# Nanobody swaps against a Fido domain-containing protein

The target is a Fido domain-containing protein from the Terrabacteria group.

Target sequence: MIVYLDEDDLVAAATAFLGHPPAVRDFGLLSSALARPAASMYGVEAYPALDEKAAALLLSVTKNHALIDGNKRLGWVAVRLFYALNGVRLVMPQDTAYALVVGVAAGEIDDVETVARRLAEHVVRRES

Starting nanobody, numbered sequentially along its chain: QVQLQESGGGLVQAGGSLRLSCAASGFTFSSTLFGWYRQAPGKEREFVAAIFSTGKKNYADSVKGRFTISRDNAKNTVYLQMNSLKPEDTAVYYCAAEDISSPDYQEYWGQGTQVTVSS

All structures and binding effects here are computed predictions, so experiments might show something different.

## 1. What do P103A and E107W do together?

The design is predicted to bind more tightly and becomes the running best. Binder position 107 trades a salt bridge with target R80 for packing against target A84 and R89, while position 103 still only grazes target Q94. The pose also shifts, and neither swap can be credited alone.

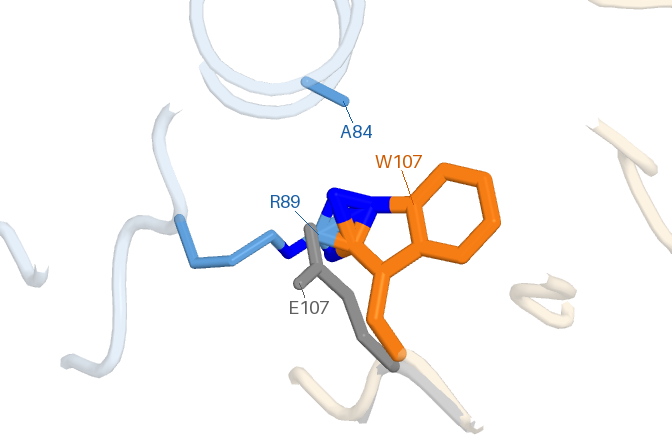
E107W beside target A84 and R89, with the old side chain in gray, the new one in orange and target residues in blue. Each close-up shows one of several predicted models, with close polar atoms joined by dashes; the discussion ignores those that don't recur across predictions.

## 2. How does I100V affect binding?

Predicted affinity falls, so isoleucine stays. In the binder's CDR3 loop, I100 touches target A16, F17 and V77, whereas valine keeps only A16. In this pose, the extra carbon seems necessary to span that hydrophobic patch.

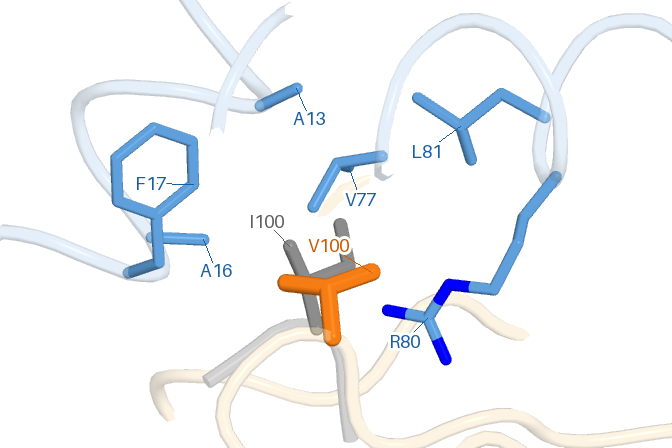
I100V among target A16, F17 and V77.

## 3. What follows from Y105G?

The design ranks far higher and becomes the running best. The binder's tyrosine lies against target R80, R89, L90 and V91, while glycine only brushes R80. Lost contacts do not explain the gain, though the ring may fit this pose awkwardly, or glycine may let CDR3 relax.

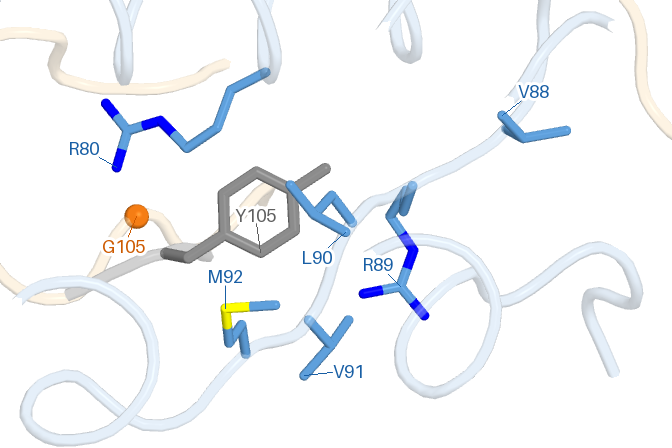
Y105G near target R80, R89, L90 and V91.

## 4. What does D104Y do in CDR3?

It is predicted to diminish binding and is dropped. The binder's aspartate hardly reaches target Q94, while tyrosine meets target W76, Q94, A97 and Y98. However, binder W107 loses target R89, so the new packing may come at the expense of a more useful contact.

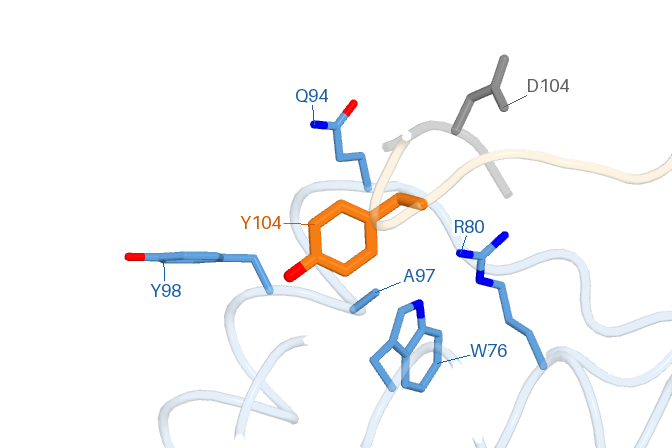
D104Y with target W76, Q94, A97 and Y98.

## 5. How do S31T, N58Y and W107F fare?

Predicted affinity decreases sharply, and none is kept. Binder position 31 still touches target A16. Position 58 loses its hydrogen bond to target D9 and lies along target L85, N86 and G87, while position 107 keeps target R89 but loses A84. With three swaps and a shifted pose, the cause cannot be isolated.

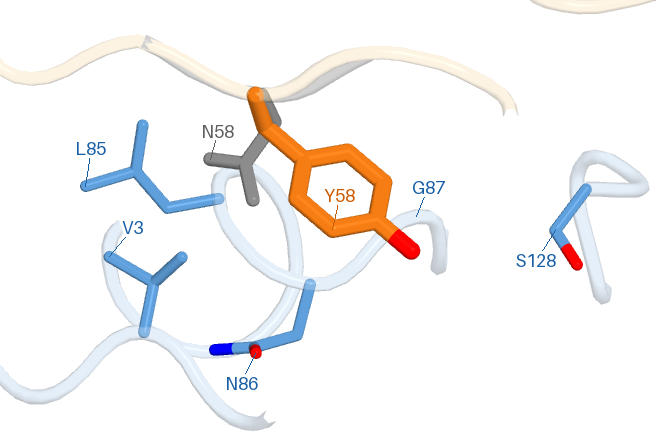
N58Y beside target L85, N86 and G87.

## 6. What happens with N58E?

The design is predicted to bind much more weakly, so asparagine stays. This binder CDR2 position still touches target L85, but gives up its hydrogen bond to target D9 and brings a negative charge near target D6 and D9. Repulsion probably compounds the loss of the bond.

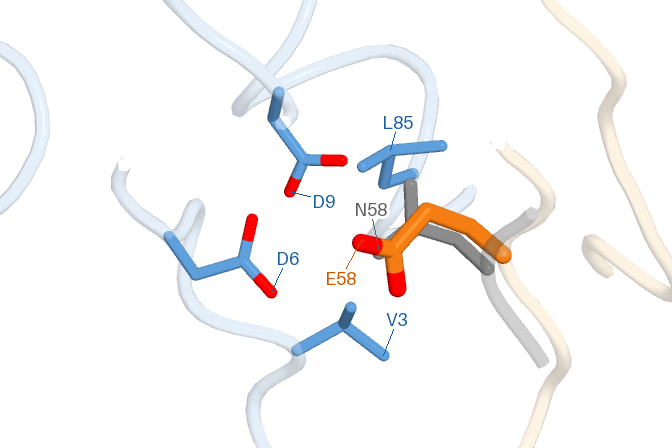
N58E near target D6, D9 and L85.

## 7. What does F52I change?

Predicted affinity rises, making this the running best. In binder CDR2, isoleucine keeps target D9 and L81 but releases A12 and A13. The pose shifts, bringing binder L33 against target L81 and A84, and binder Y37 against target R89. The compact, branched side chain may let the nanobody settle more favorably.

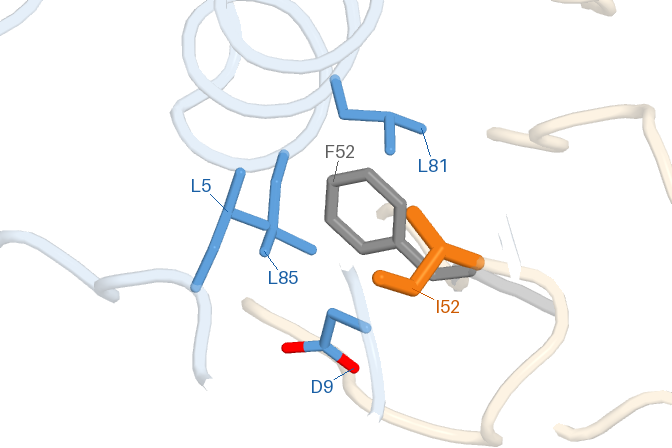
F52I among target D9, L81 and L85.

## 8. What comes of pairing G105V with W107E?

The pair ranks lower and is discarded. Binder position 105 remains at the fringe of the interface, while position 107 exchanges packing against target A84 and R89 for a salt bridge with R89. Binder R45 also loses its backbone hydrogen bond to target E127. The bridge may not repay these losses, though either swap could be responsible.

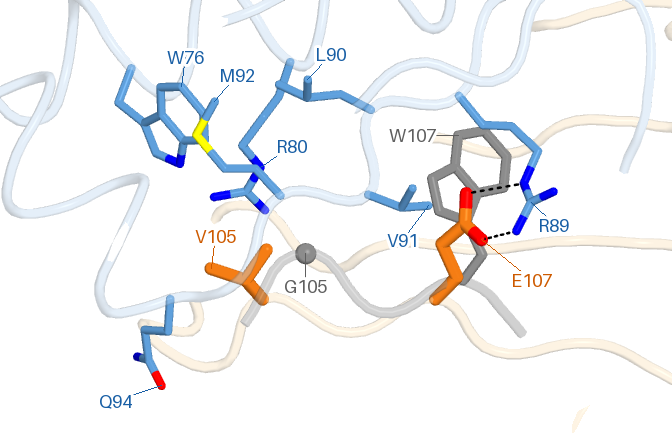
W107E and G105V with target W76, R89 and Q94.

## 9. How does N58V fare?

Predicted affinity falls steeply, and the running best stands. Valine preserves contact with target V3 and L85, but cannot make the hydrogen bond that binder N58 now donates to the L85 backbone. Some contacts elsewhere also disappear. The polar amide appears to supply something that packing alone cannot.

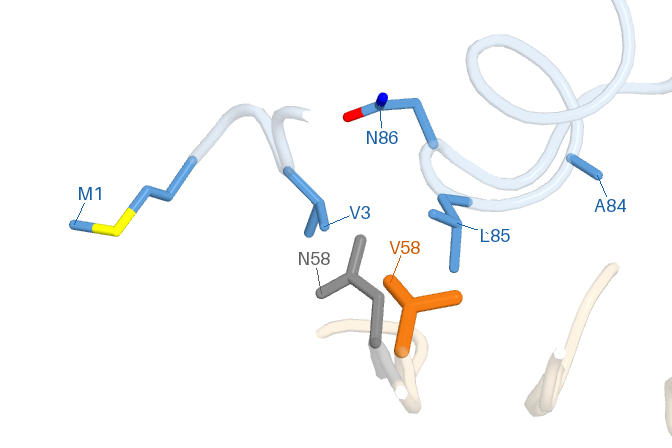
N58V beside target V3 and L85.

## 10. What does I100V do in the current design?

It ranks about the same and is not adopted. Valine keeps target V77 and L81, losing target A13 and a backbone hydrogen bond to target R80. New contacts from binder E98 and S101 may compensate. The contrast with trial 2 suggests that a swap's cost depends on the surrounding sequence and pose.

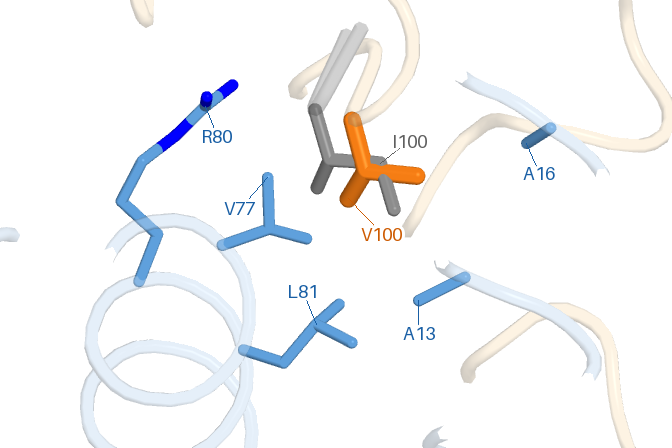
I100V among target A13, V77, R80 and L81.

## 11. What is the effect of L33W?

Predicted affinity is essentially unchanged, so leucine stays. Either side chain at this binder CDR1 position rests against target L81 and A84. The larger ring finds no new partner, and gains and losses elsewhere seem to cancel.

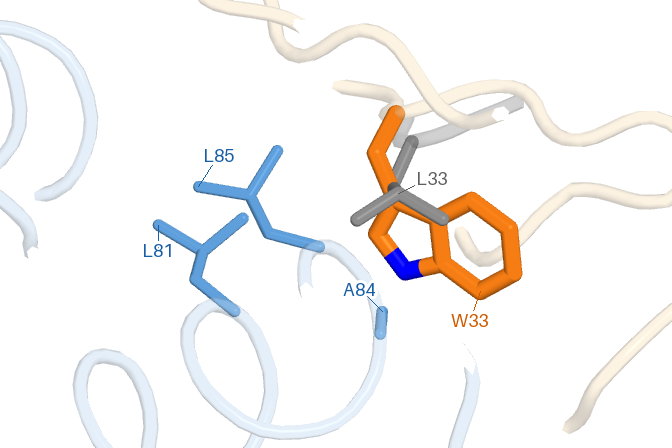
L33W beside target L81 and A84.

## 12. What happens with I52L?

The design is predicted to bind more weakly, and isoleucine is retained. Leucine keeps target L81 but touches target A12 instead of D9, while binder L33 and Y37 lose contacts gained in trial 7. The two side chains are the same size, so the position of the branch probably matters.

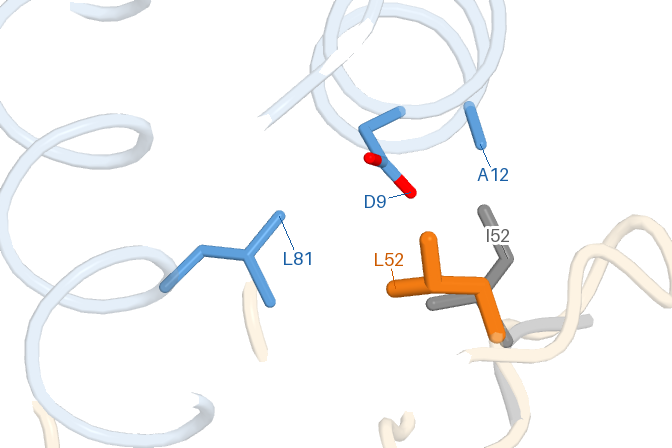
I52L with target D9, A12 and L81.

## 13. What if I52L comes with E98D?

The design ranks far lower, and both swaps are dropped. Binder L52 again trades target D9 for A12, while binder D98 preserves the salt bridge with target R80. The drop exceeds that of I52L alone, suggesting that the shorter acid adds a cost, although its own contact does not show why.

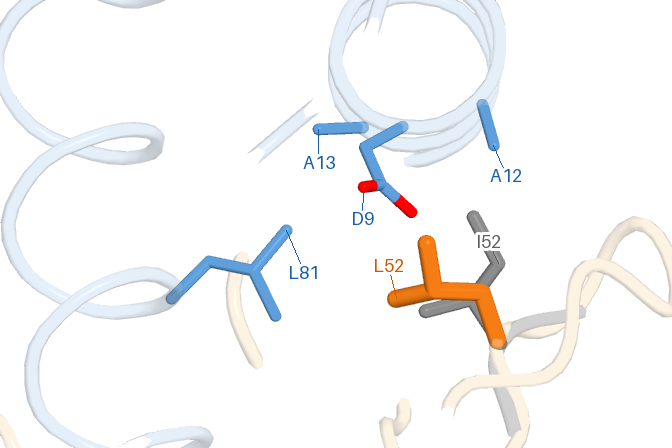
I52L near target D9, A12, A13 and L81.

## 14. How do N58L, S101Q and W107Y act together?

They are predicted to diminish binding greatly and are not kept. The pose shifts, and binder position 58 loses its hydrogen bond to target L85, retaining only glancing contacts. Binder Q101 gains target F17 and V77, while binder Y107 hydrogen-bonds to target R89 and R126 but leaves A84. Earlier single swaps make the loss of N58 a likely contributor, but this trial does not isolate it.

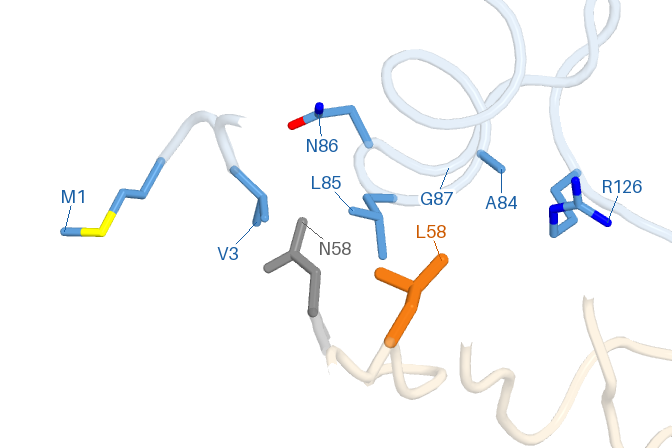
N58L near target A84, L85, G87 and R126.

## 15. What do L33V, I100V and S101V do together?

They are predicted to boost binding, giving a new running best. Binder V33 keeps target A84 but loses L81, and binder V100 sits against target V77, R80 and L81. Binder V101 retains the backbone hydrogen bond to target R73 and adds hydrophobic contact with target F17 and V77. That added packing is a plausible reason, especially as I100V alone is neutral in trial 10, but the credit belongs to the set.

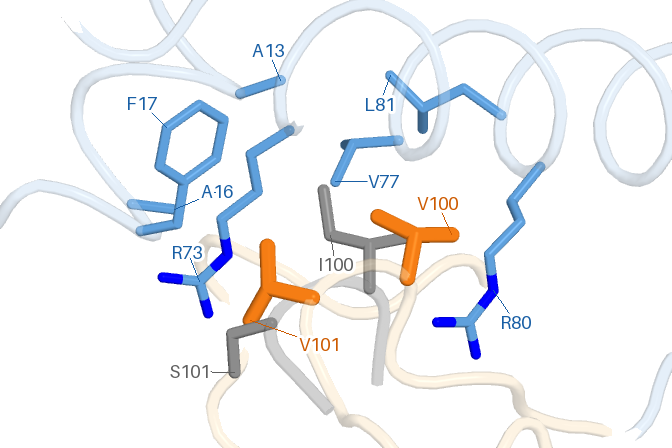
I100V and S101V among target F17, R73, V77 and L81.

## 16. What comes of A103P with G105Y?

Predicted affinity holds about level, and the running best is unchanged. Both binder positions go from marginal to fuller contact: proline meets target Q94, while tyrosine hydrogen-bonds to target W76 and lies against R80, M92, P93 and Q94. These partners differ largely from those in trial 3, which may be why tyrosine is now tolerated.

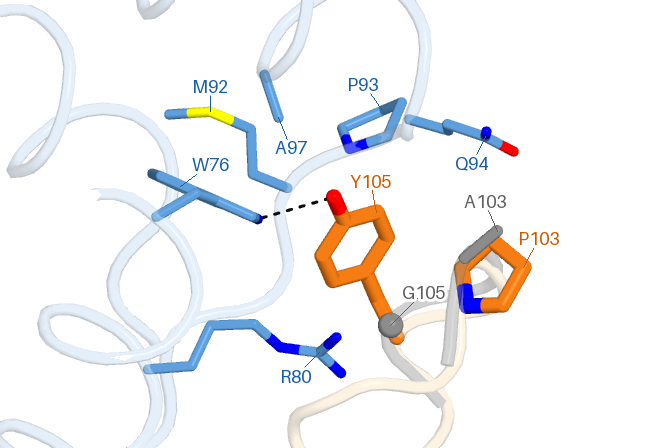
G105Y and A103P with target W76, R80, M92 and Q94.

## 17. What does V101E change?

The design ranks about equally, so valine stays. Glutamate still touches target F17, loses target V77, and replaces the backbone hydrogen bond to target R73 with a salt bridge. Charge pairing and hydrophobic packing seem roughly interchangeable here.

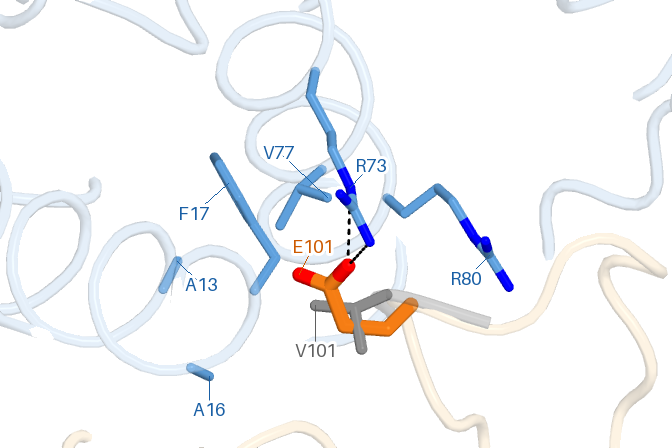
V101E beside target F17, R73 and V77.

## 18. How does S30G fare?

Predicted affinity hardly moves, and serine is retained. This binder CDR1 residue only skims target A16, and glycine is similarly peripheral to target A12 and A16. There is probably little to gain or lose by removing the side chain.

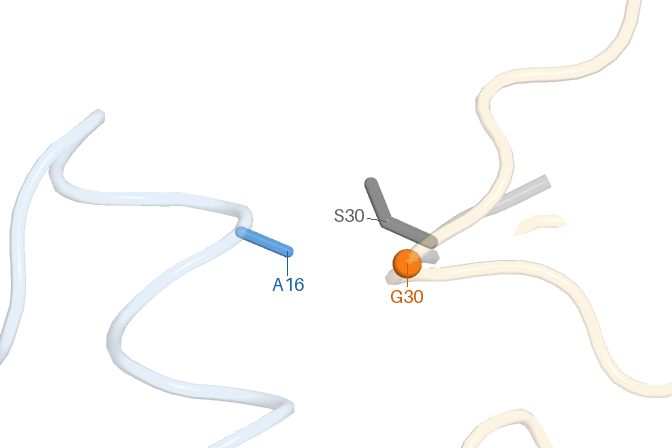
S30G near target A16.

## Which design ranks highest overall?

The design from trial 15 does. It carries L33V, F52I, I100V, S101V, P103A, Y105G and E107W, ranks far higher than the start, and has a confidently predicted interface.

Final sequence: QVQLQESGGGLVQAGGSLRLSCAASGFTFSSTVFGWYRQAPGKEREFVAAIISTGKKNYADSVKGRFTISRDNAKNTVYLQMNSLKPEDTAVYYCAAEDVVSADGQWYWGQGTQVTVSS

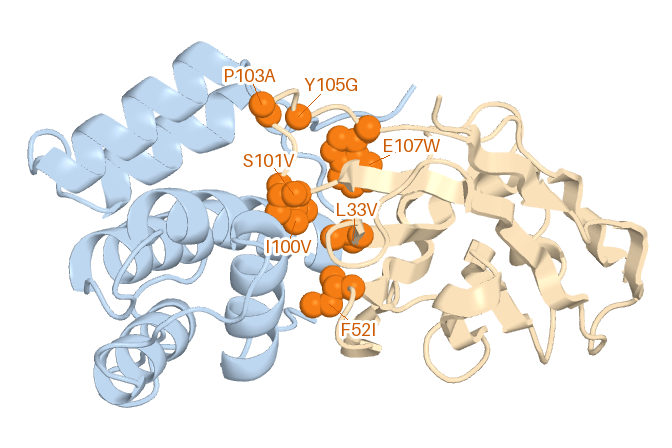
The final complex, with the target pale blue, the binder pale orange and side chains that differ from the start as orange spheres.

## What does this target want from a binder?

The predictions favor compact, branched hydrophobic side chains against the target's helices: binder I52 on target L81 and L85, and binder V100 and V101 across target F17, V77 and L81. Position 101 also accepts glutamate, and position 33 tolerates several hydrophobic sizes. Tryptophan appears preferred at binder 107, against target A84 and R89, though it is never varied alone.

Among polar residues, the clearest preference is binder N58, which hydrogen-bonds to target N86 and the L85 backbone in the final model. Every design replacing it ranks far lower. That model also has salt bridges from binder K56 to target D6 and D9, binder E98 to target R80, and binder framework residues E44 and R45 to target R126 and E127.

The predictions argue against replacing binder N58, whether with an acid or a hydrophobic residue, and against leucine at 52, especially alongside a shorter acid at 98. They give no reward for bulk at binder positions 103 to 105, where larger residues can add contacts without raising predicted affinity.